Student: The target is a type II secretion system protein from Campylobacteraceae. The site spans a helix near its start, the following loop, and a neighbouring helix and strand.

The target sequence is: MSEEGILISLGYSANDATLKQLRGILSKCDFEDNELDRIITLNDKLKIYNAYVAMSNTHDFFKIKYDATGKMQKKAVLDLIFSWSEKFQLKIKKVENKETYYITGRM

The starting binder, a nanobody, is: QLQLVESGGGLVQAGGSLRLSCTASGSYTGMGWFRQGPGKEREFVAYIETSDGTTYYADSVKGRFTISRDNAKNTLYLQMNSLKSEDTAVYYCAAKPSDSSRYYVWGKGTRVTVSS

Predicted structure:
Amino acid sequence: MSEEGILISLGYSANDATLKQLRGILSKCDFEDNELDRIITLNDKLKIYNAYVAMSNTHDFFKIKYDATGKMQKKAVLDLIFSWSEKFQLKIKKVENKETYYITGRM
Amino acid sequence: QLQLVESGGGLVQAGGSLRLSCTASGSYTGMGWFRQGPGKEREFVAYIETSDGTTYYADSVKGRFTISRDNAKNTLYLQMNSLKSEDTAVYYCAAKPSDSSRYYVWGKGTRVTVSS
């Protein structure tokens, strides 16, 4: 799986800045291609909840942001995130005081 | 409202060629093709930026597939040559509806079956 393909699949432009961000995450988290596929697929599923996967600007992690999810949909989006984490054995960590989870690696 | 309609899928023998089309209505900053094979996750195939025409390809299709766009017709093409059985998939057209959007709008898909 190409670095440019990952960025494009997550809705980023492929440029020096986004490539540098991505390489930091890949170096720290050592995701396999199938795990990257699961993260990209999660991003697609989050769309109906106005949630998304992005690269953190402050840490070398992918993050799941759901702060724009409607109040009546918060439970549903959290159920999706936790079910996804459990099904694929990918570790998530709540970001303090934000409606955000980091994806930190394999369980 | 951005809408995408794919066409051109079908059954083709290995080594053959097929051309997919996607007609878009609406405003977007880039378009591409993704595919989902049997029992697999959807994967990136090819993408083109509207602003400068820069193209990107998955390694598995480089040299065999060509993405192009007809700006006058708002139509995206994927020319698929030297088709292999592993190219069998539902092919989805996707477009990014604004410069800041991280979401793709997806077509319904067109089925490509490559027989040996």

Tutor: None of these binders has been made or tested, so all structures and outcomes are predictions. Numbering runs sequentially along each chain, with no antibody scheme. We compare each trial with the parent sequence, the best design so far. Swaps are always in the binder, and the residues they touch are the target's.

Student: Binder Arg102 rests against target Tyr12 and Tyr52. Would swapping arginine 102 to tyrosine weaken predicted binding?

Tutor: Yes, greatly. The variant has no reliable pose, so its contacts are unknown. Aromatic neighbours apparently aren't enough to make a ring a substitute for a flexible, charged chain.

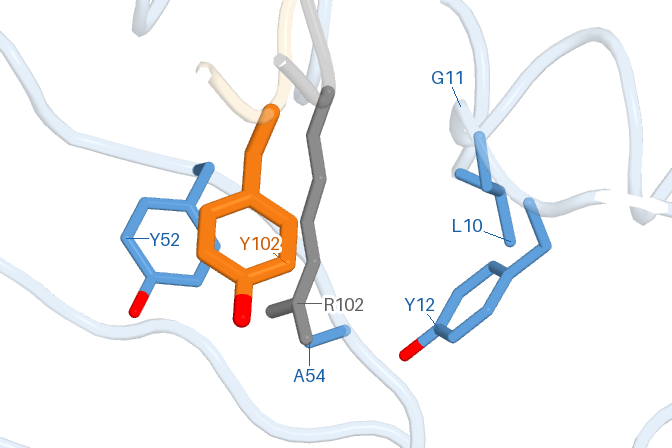
Arginine 102 (gray) to tyrosine (orange), with target residues including Tyr12 and Tyr52 in blue. Throughout, dashed lines are the polar contacts of just the one model drawn; a bond that most other predictions lack is treated as absent in the text.

Student: Tyr104 touches target Ile8 and hydrogen bonds to its backbone, while its own backbone bonds to Lys47. With arginine 102 to leucine and tyrosine 104 to glycine, is modelled binding more or less avid?

Tutor: Far less avid, with no dependable placement. A charge and a ring disappear together, so we can't divide the blame.

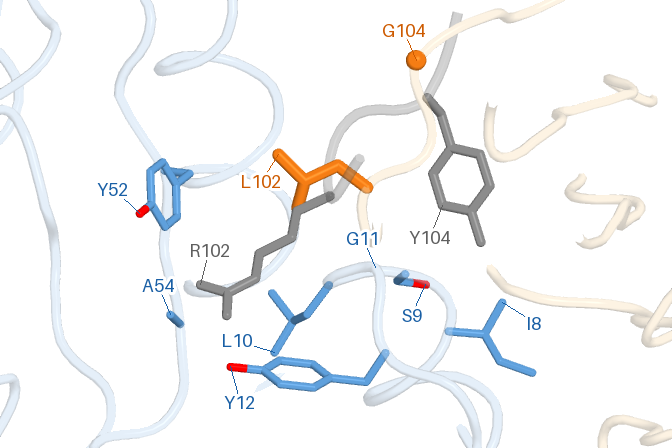
Arginine 102 to leucine and tyrosine 104 to glycine, near target Ile8, Tyr12 and Tyr52.

Student: Neither Met31 nor Thr50 steadily touches the target. What consequence do methionine 31 to alanine and threonine 50 to valine have?

Tutor: Predicted binding becomes stronger, and both swaps enter the parent sequence. Neither new residue makes a steady contact, and binder Tyr103 loses its hydrogen bond to the target's Ala51 backbone, so contacts don't explain the gain. One or both swaps might help the nanobody's own packing.

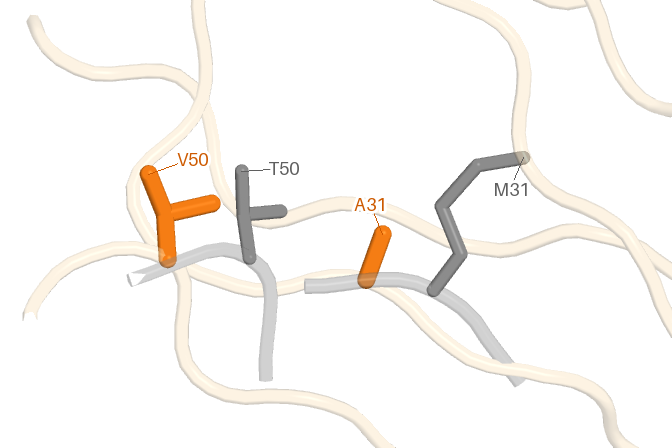
Methionine 31 to alanine and threonine 50 to valine, with no target residue close enough to show.

Student: Val105 only grazes target Lys47. What's valine 105 to glycine likely to do to binding?

Tutor: Likely diminish it sharply. No trustworthy pose emerges. So faint a contact hardly explains that; glycine may instead loosen the loop carrying binder residues 102 to 104.

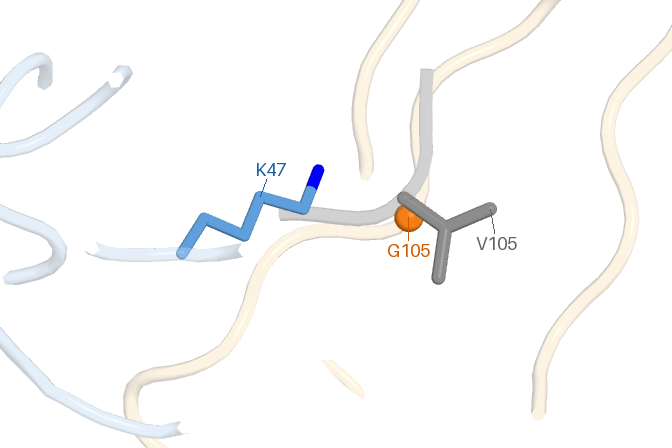
Valine 105 to glycine, beside target Lys47.

Student: Arg102 now just brushes target Tyr52, while Tyr104 touches Gly11 as well as Ile8 and Lys47. With arginine 102 to serine and tyrosine 104 to arginine, should the variant keep, gain or lose binding?

Tutor: It is expected to lose a great deal, and its placement is uncertain. Moving the positive charge along the loop doesn't seem to make up for the side chains removed.

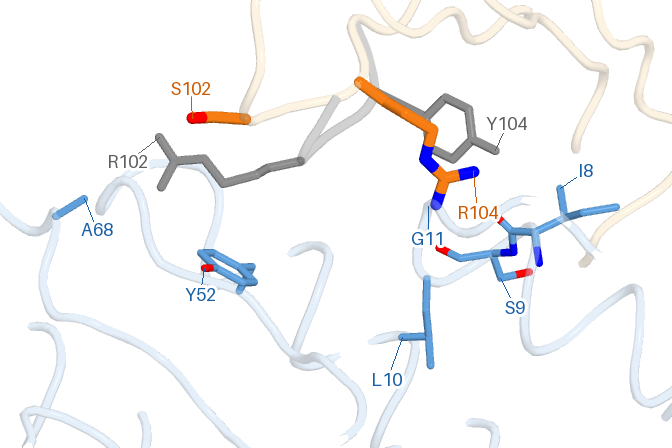
Arginine 102 to serine and tyrosine 104 to arginine, overlaid on the parent pose near target Ile8 and Tyr52.

Student: Lys96 lies against target Gly11 and hydrogen bonds to its backbone. Would the lysine 96 to valine variant bind less well?

Tutor: Yes, it is predicted to bind far less well, with no clear pose. Valine is short and lacks lysine's amino group, so it probably can't reach or bond to that backbone.

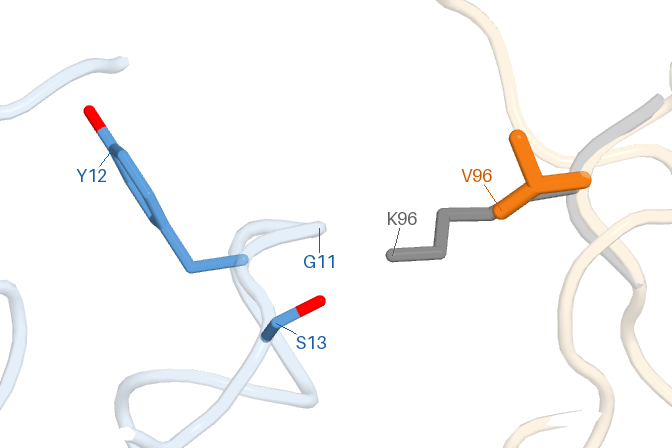
Lysine 96 to valine, overlaid on the parent pose near target Gly11, Tyr12 and Ser13.

Student: Tyr103 leans on target Lys47, and Tyr104 holds Ile8, Gly11 and Lys47. Do tyrosine 103 to glutamate and tyrosine 104 to isoleucine make binding more or less avid?

Tutor: Much less avid in the prediction, which can't place the binder confidently. Losing both rings plausibly strips away packing surface, though neither swap is isolated.

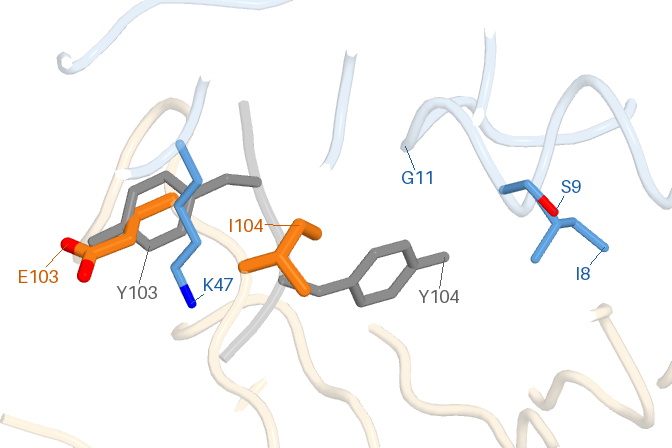
Tyrosine 103 to glutamate and tyrosine 104 to isoleucine, overlaid on the parent pose near target Ile8 and Lys47.

Student: With Arg102 still skimming target Tyr52, what follows from arginine 102 to proline?

Tutor: Computed binding becomes much weaker, and the pose is unresolved. Proline removes the charge and restricts the backbone; either could upset this loop.

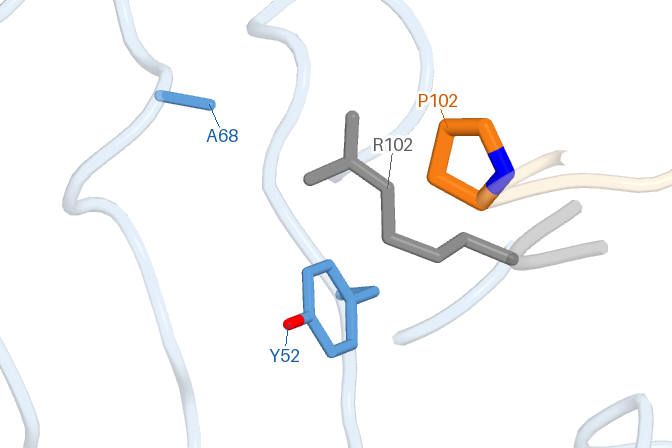
Arginine 102 to proline, overlaid on the parent pose near target Tyr52 and Ala68.

Student: What are lysine 96 to asparagine and arginine 102 to methionine likely to do, given the old bond to target Gly11 and light touch on Tyr52?

Tutor: Likely diminish binding severely, leaving no credible pose. Asparagine can hydrogen bond but is shorter than lysine, while methionine is long but uncharged. Reach, charge or both may matter.

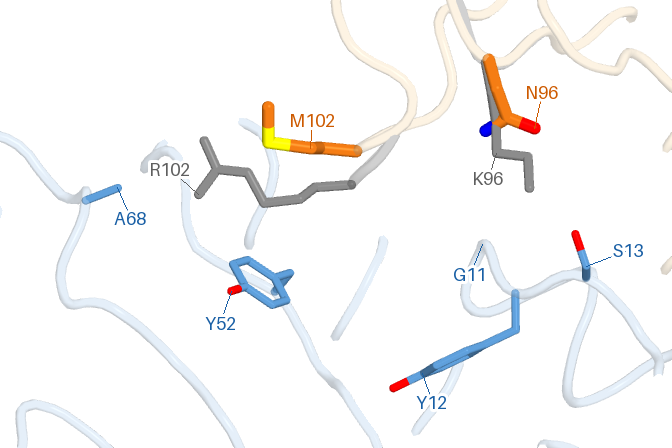
Lysine 96 to asparagine and arginine 102 to methionine, overlaid on the parent pose near target Gly11 and Tyr52.

Student: Tyr56 sits against target Glu4, Ile8 and Ala14, and hydrogen bonds to Ala14's backbone. Is tyrosine 56 to methionine expected to keep, gain or lose binding?

Tutor: Likely to lose binding. The pose shifts, and methionine meets target Asn15 and Leu19 instead. Binder Phe34 moves from Ser9 to Gly5 and Ile8, and Tyr104 loses its hydrogen bonds to Ile8 and Lys47. The ring at 56 may help hold the binder in register.

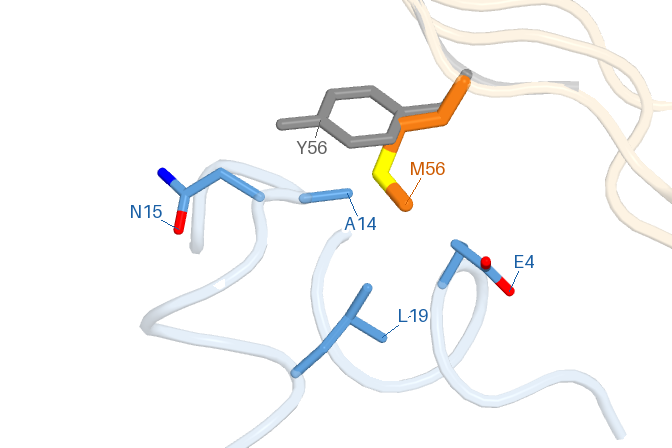
Tyrosine 56 to methionine, with the old binder overlaid on the new pose, near target Glu4, Ala14, Asn15 and Leu19.

Student: Tyr104 engages target Ile8, Gly11 and Lys47, which Val105 scarcely reaches. Would tyrosine 104 to threonine with valine 105 to tyrosine bind less well?

Tutor: Yes, far less well by prediction, without a settled pose. A tyrosine one position along apparently can't stand in, although it might also do harm of its own.

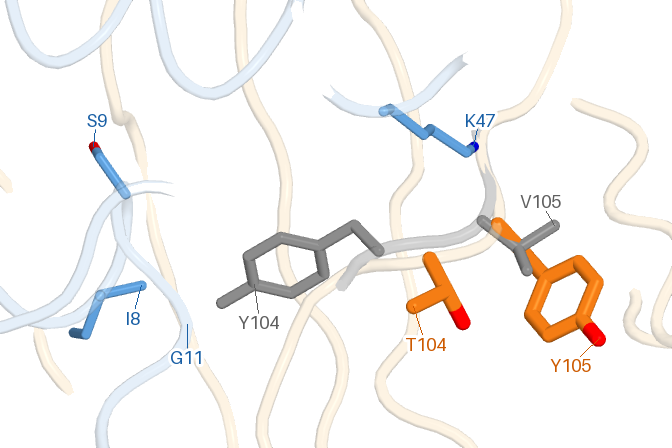
Tyrosine 104 to threonine and valine 105 to tyrosine, overlaid on the parent pose near target Ile8 and Lys47.

Student: Back at Tyr56, with its packing and its bond to target Ala14, does tyrosine 56 to phenylalanine bind more or less avidly?

Tutor: More avidly, as modelled, and the swap joins the parent sequence. The ring still meets Glu4, Ile8 and Ala14 without the hydrogen bond, and binder Arg102 gains contact with Gly11. Perhaps the hydroxyl's bond doesn't repay the cost of shedding its water.

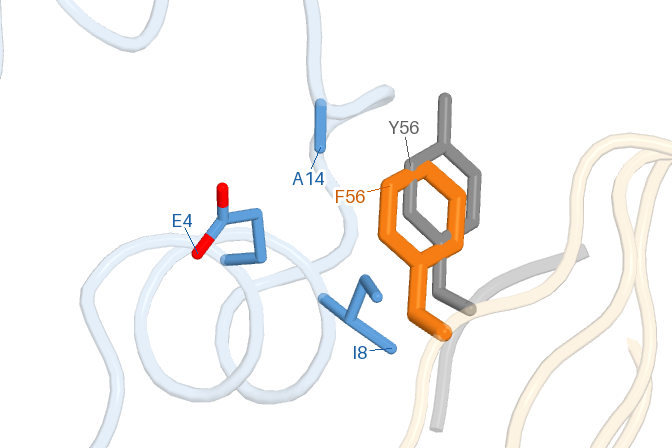
Tyrosine 56 to phenylalanine, beside target Glu4, Ile8 and Ala14.

Student: Tyr104 retains its contacts with target Ile8, Gly11 and Lys47. What consequence does tyrosine 104 to valine have alone?

Tutor: Predicted binding becomes far weaker, with no reliable placement. Valine is hydrophobic, but presumably lacks the reach to cover Ile8 and Gly11, and it has no hydroxyl for Ile8's backbone.

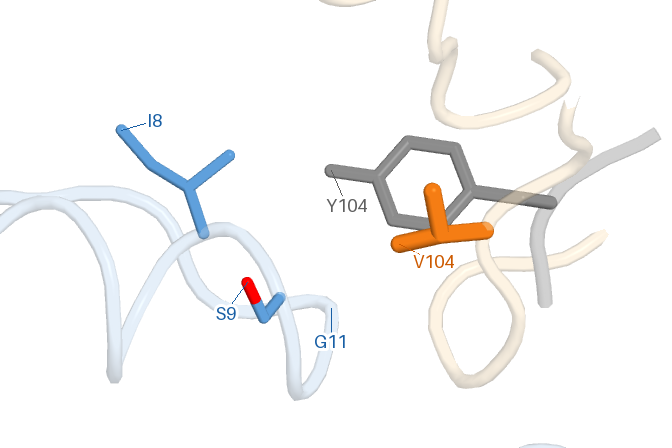
Tyrosine 104 to valine, beside target Ile8, Ser9 and Gly11.

Student: Arg102 now hydrogen bonds to the backbones of target Leu10 and Val53 and lies against Gly11 and Tyr12. What's arginine 102 to tyrosine, together with tyrosine 104 to valine, likely to do?

Tutor: Likely diminish binding greatly. Tyr102 touches only Tyr52, Val104 touches only Ser9, and binder Phe56 leaves Glu4 and Ile8. Binder Phe34 picks up Met1 and Ile8, but that seems a poor trade for the lost hydrogen bonds and packing.

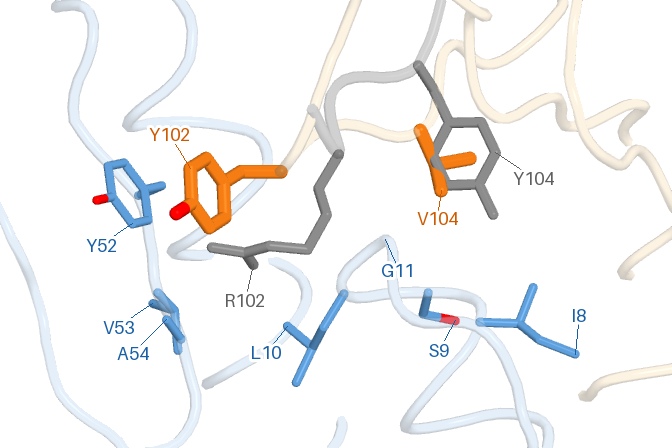
Arginine 102 to tyrosine and tyrosine 104 to valine, near target Ile8, Ser9 and Tyr52.

Student: Phe56 covers target Glu4, Ile8 and Ala14. Should phenylalanine 56 to leucine keep, gain or lose binding?

Tutor: It is expected to lose heavily, with no convincing pose. Taken with methionine, this suggests the patch needs a flat aromatic ring, beyond simple hydrophobicity.

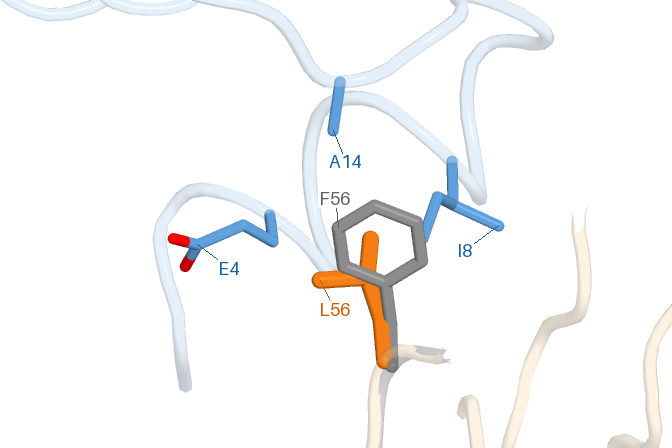
Phenylalanine 56 to leucine, overlaid on the parent pose near target Glu4, Ile8 and Ala14.

Student: In this parent sequence, where Arg102 bonds to target Leu10 and Val53, would arginine 102 to tyrosine alone bind less well?

Tutor: Yes, predicted binding again falls steeply, and the contacts can't be trusted. Arginine can donate hydrogen bonds to several backbone carbonyls at once, which tyrosine probably can't imitate.

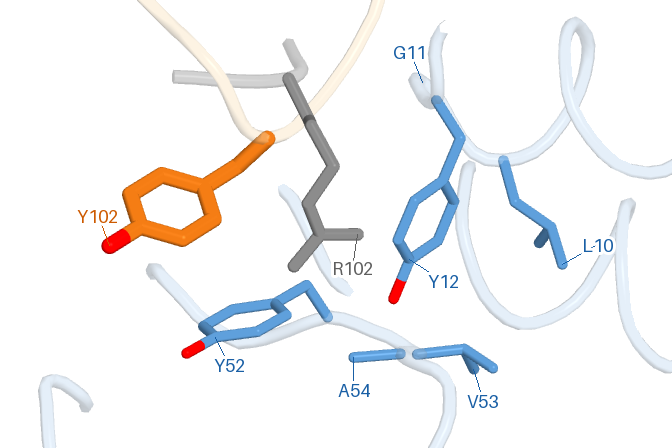
Arginine 102 to tyrosine, near target Leu10, Gly11, Tyr12 and Val53.

Student: Tyr103 now only brushes target Tyr52. Does tyrosine 103 to phenylalanine bind more or less avidly?

Tutor: More avidly, by prediction, so the swap is kept. Phe103 settles against Tyr52, while binder Tyr104 stops packing against Ile8 but still bonds to its backbone. Dropping the hydroxyl may let the ring sit more snugly.

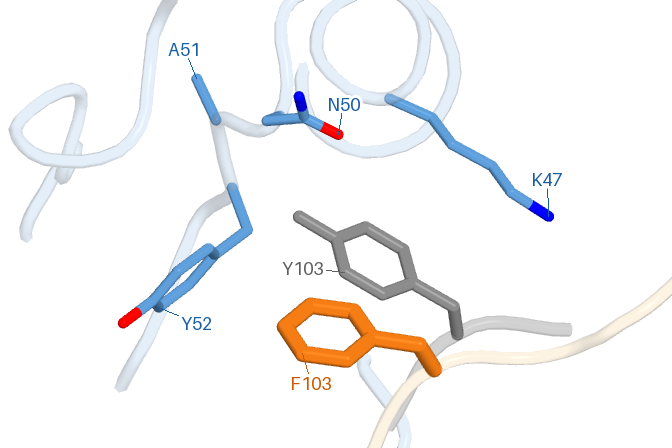
Tyrosine 103 to phenylalanine, near target Lys47, Ala51 and Tyr52.

Student: Which design is best overall?

Tutor: The one carrying methionine 31 to alanine, threonine 50 to valine, tyrosine 56 to phenylalanine and tyrosine 103 to phenylalanine. It is predicted to bind far better than the start, with a confidently modelled interface.

Its sequence is: QLQLVESGGGLVQAGGSLRLSCTASGSYTGAGWFRQGPGKEREFVAYIEVSDGTTFYADSVKGRFTISRDNAKNTLYLQMNSLKSEDTAVYYCAAKPSDSSRFYVWGKGTRVTVSS

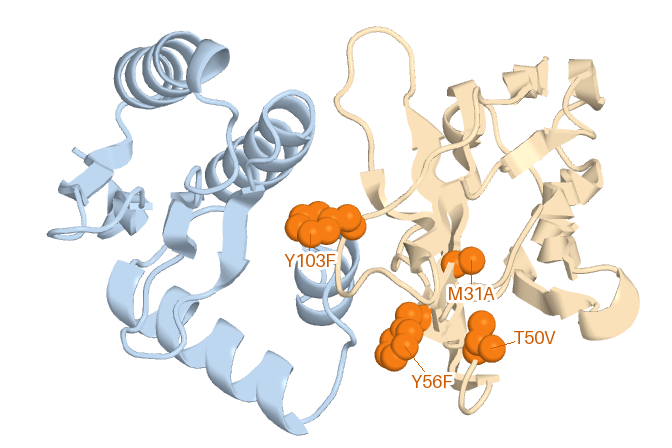
The final complex, with the target pale blue, the binder pale orange and the changed side chains as orange spheres.

Student: What does this target want from a binder?

Tutor: The predictions favor long side chains that hydrogen bond to the target's backbone: Lys96 to Gly11, Arg102 to Leu10 and Val53, and Tyr104 to Ile8. They also favor aromatic packing on the first helix, from binder Phe34, Phe44, Tyr47 and Phe56, though only position 56 is varied here. Phenylalanine fares better than tyrosine both there and at 103, against target Tyr52. Binder Ala31 and Val50 are favored as a pair, without steady contact.

The predictions argue against replacing Lys96, Arg102 or Tyr104, against giving up the ring at 56, and against glycine at 105, where even a residue with little contact seems to matter.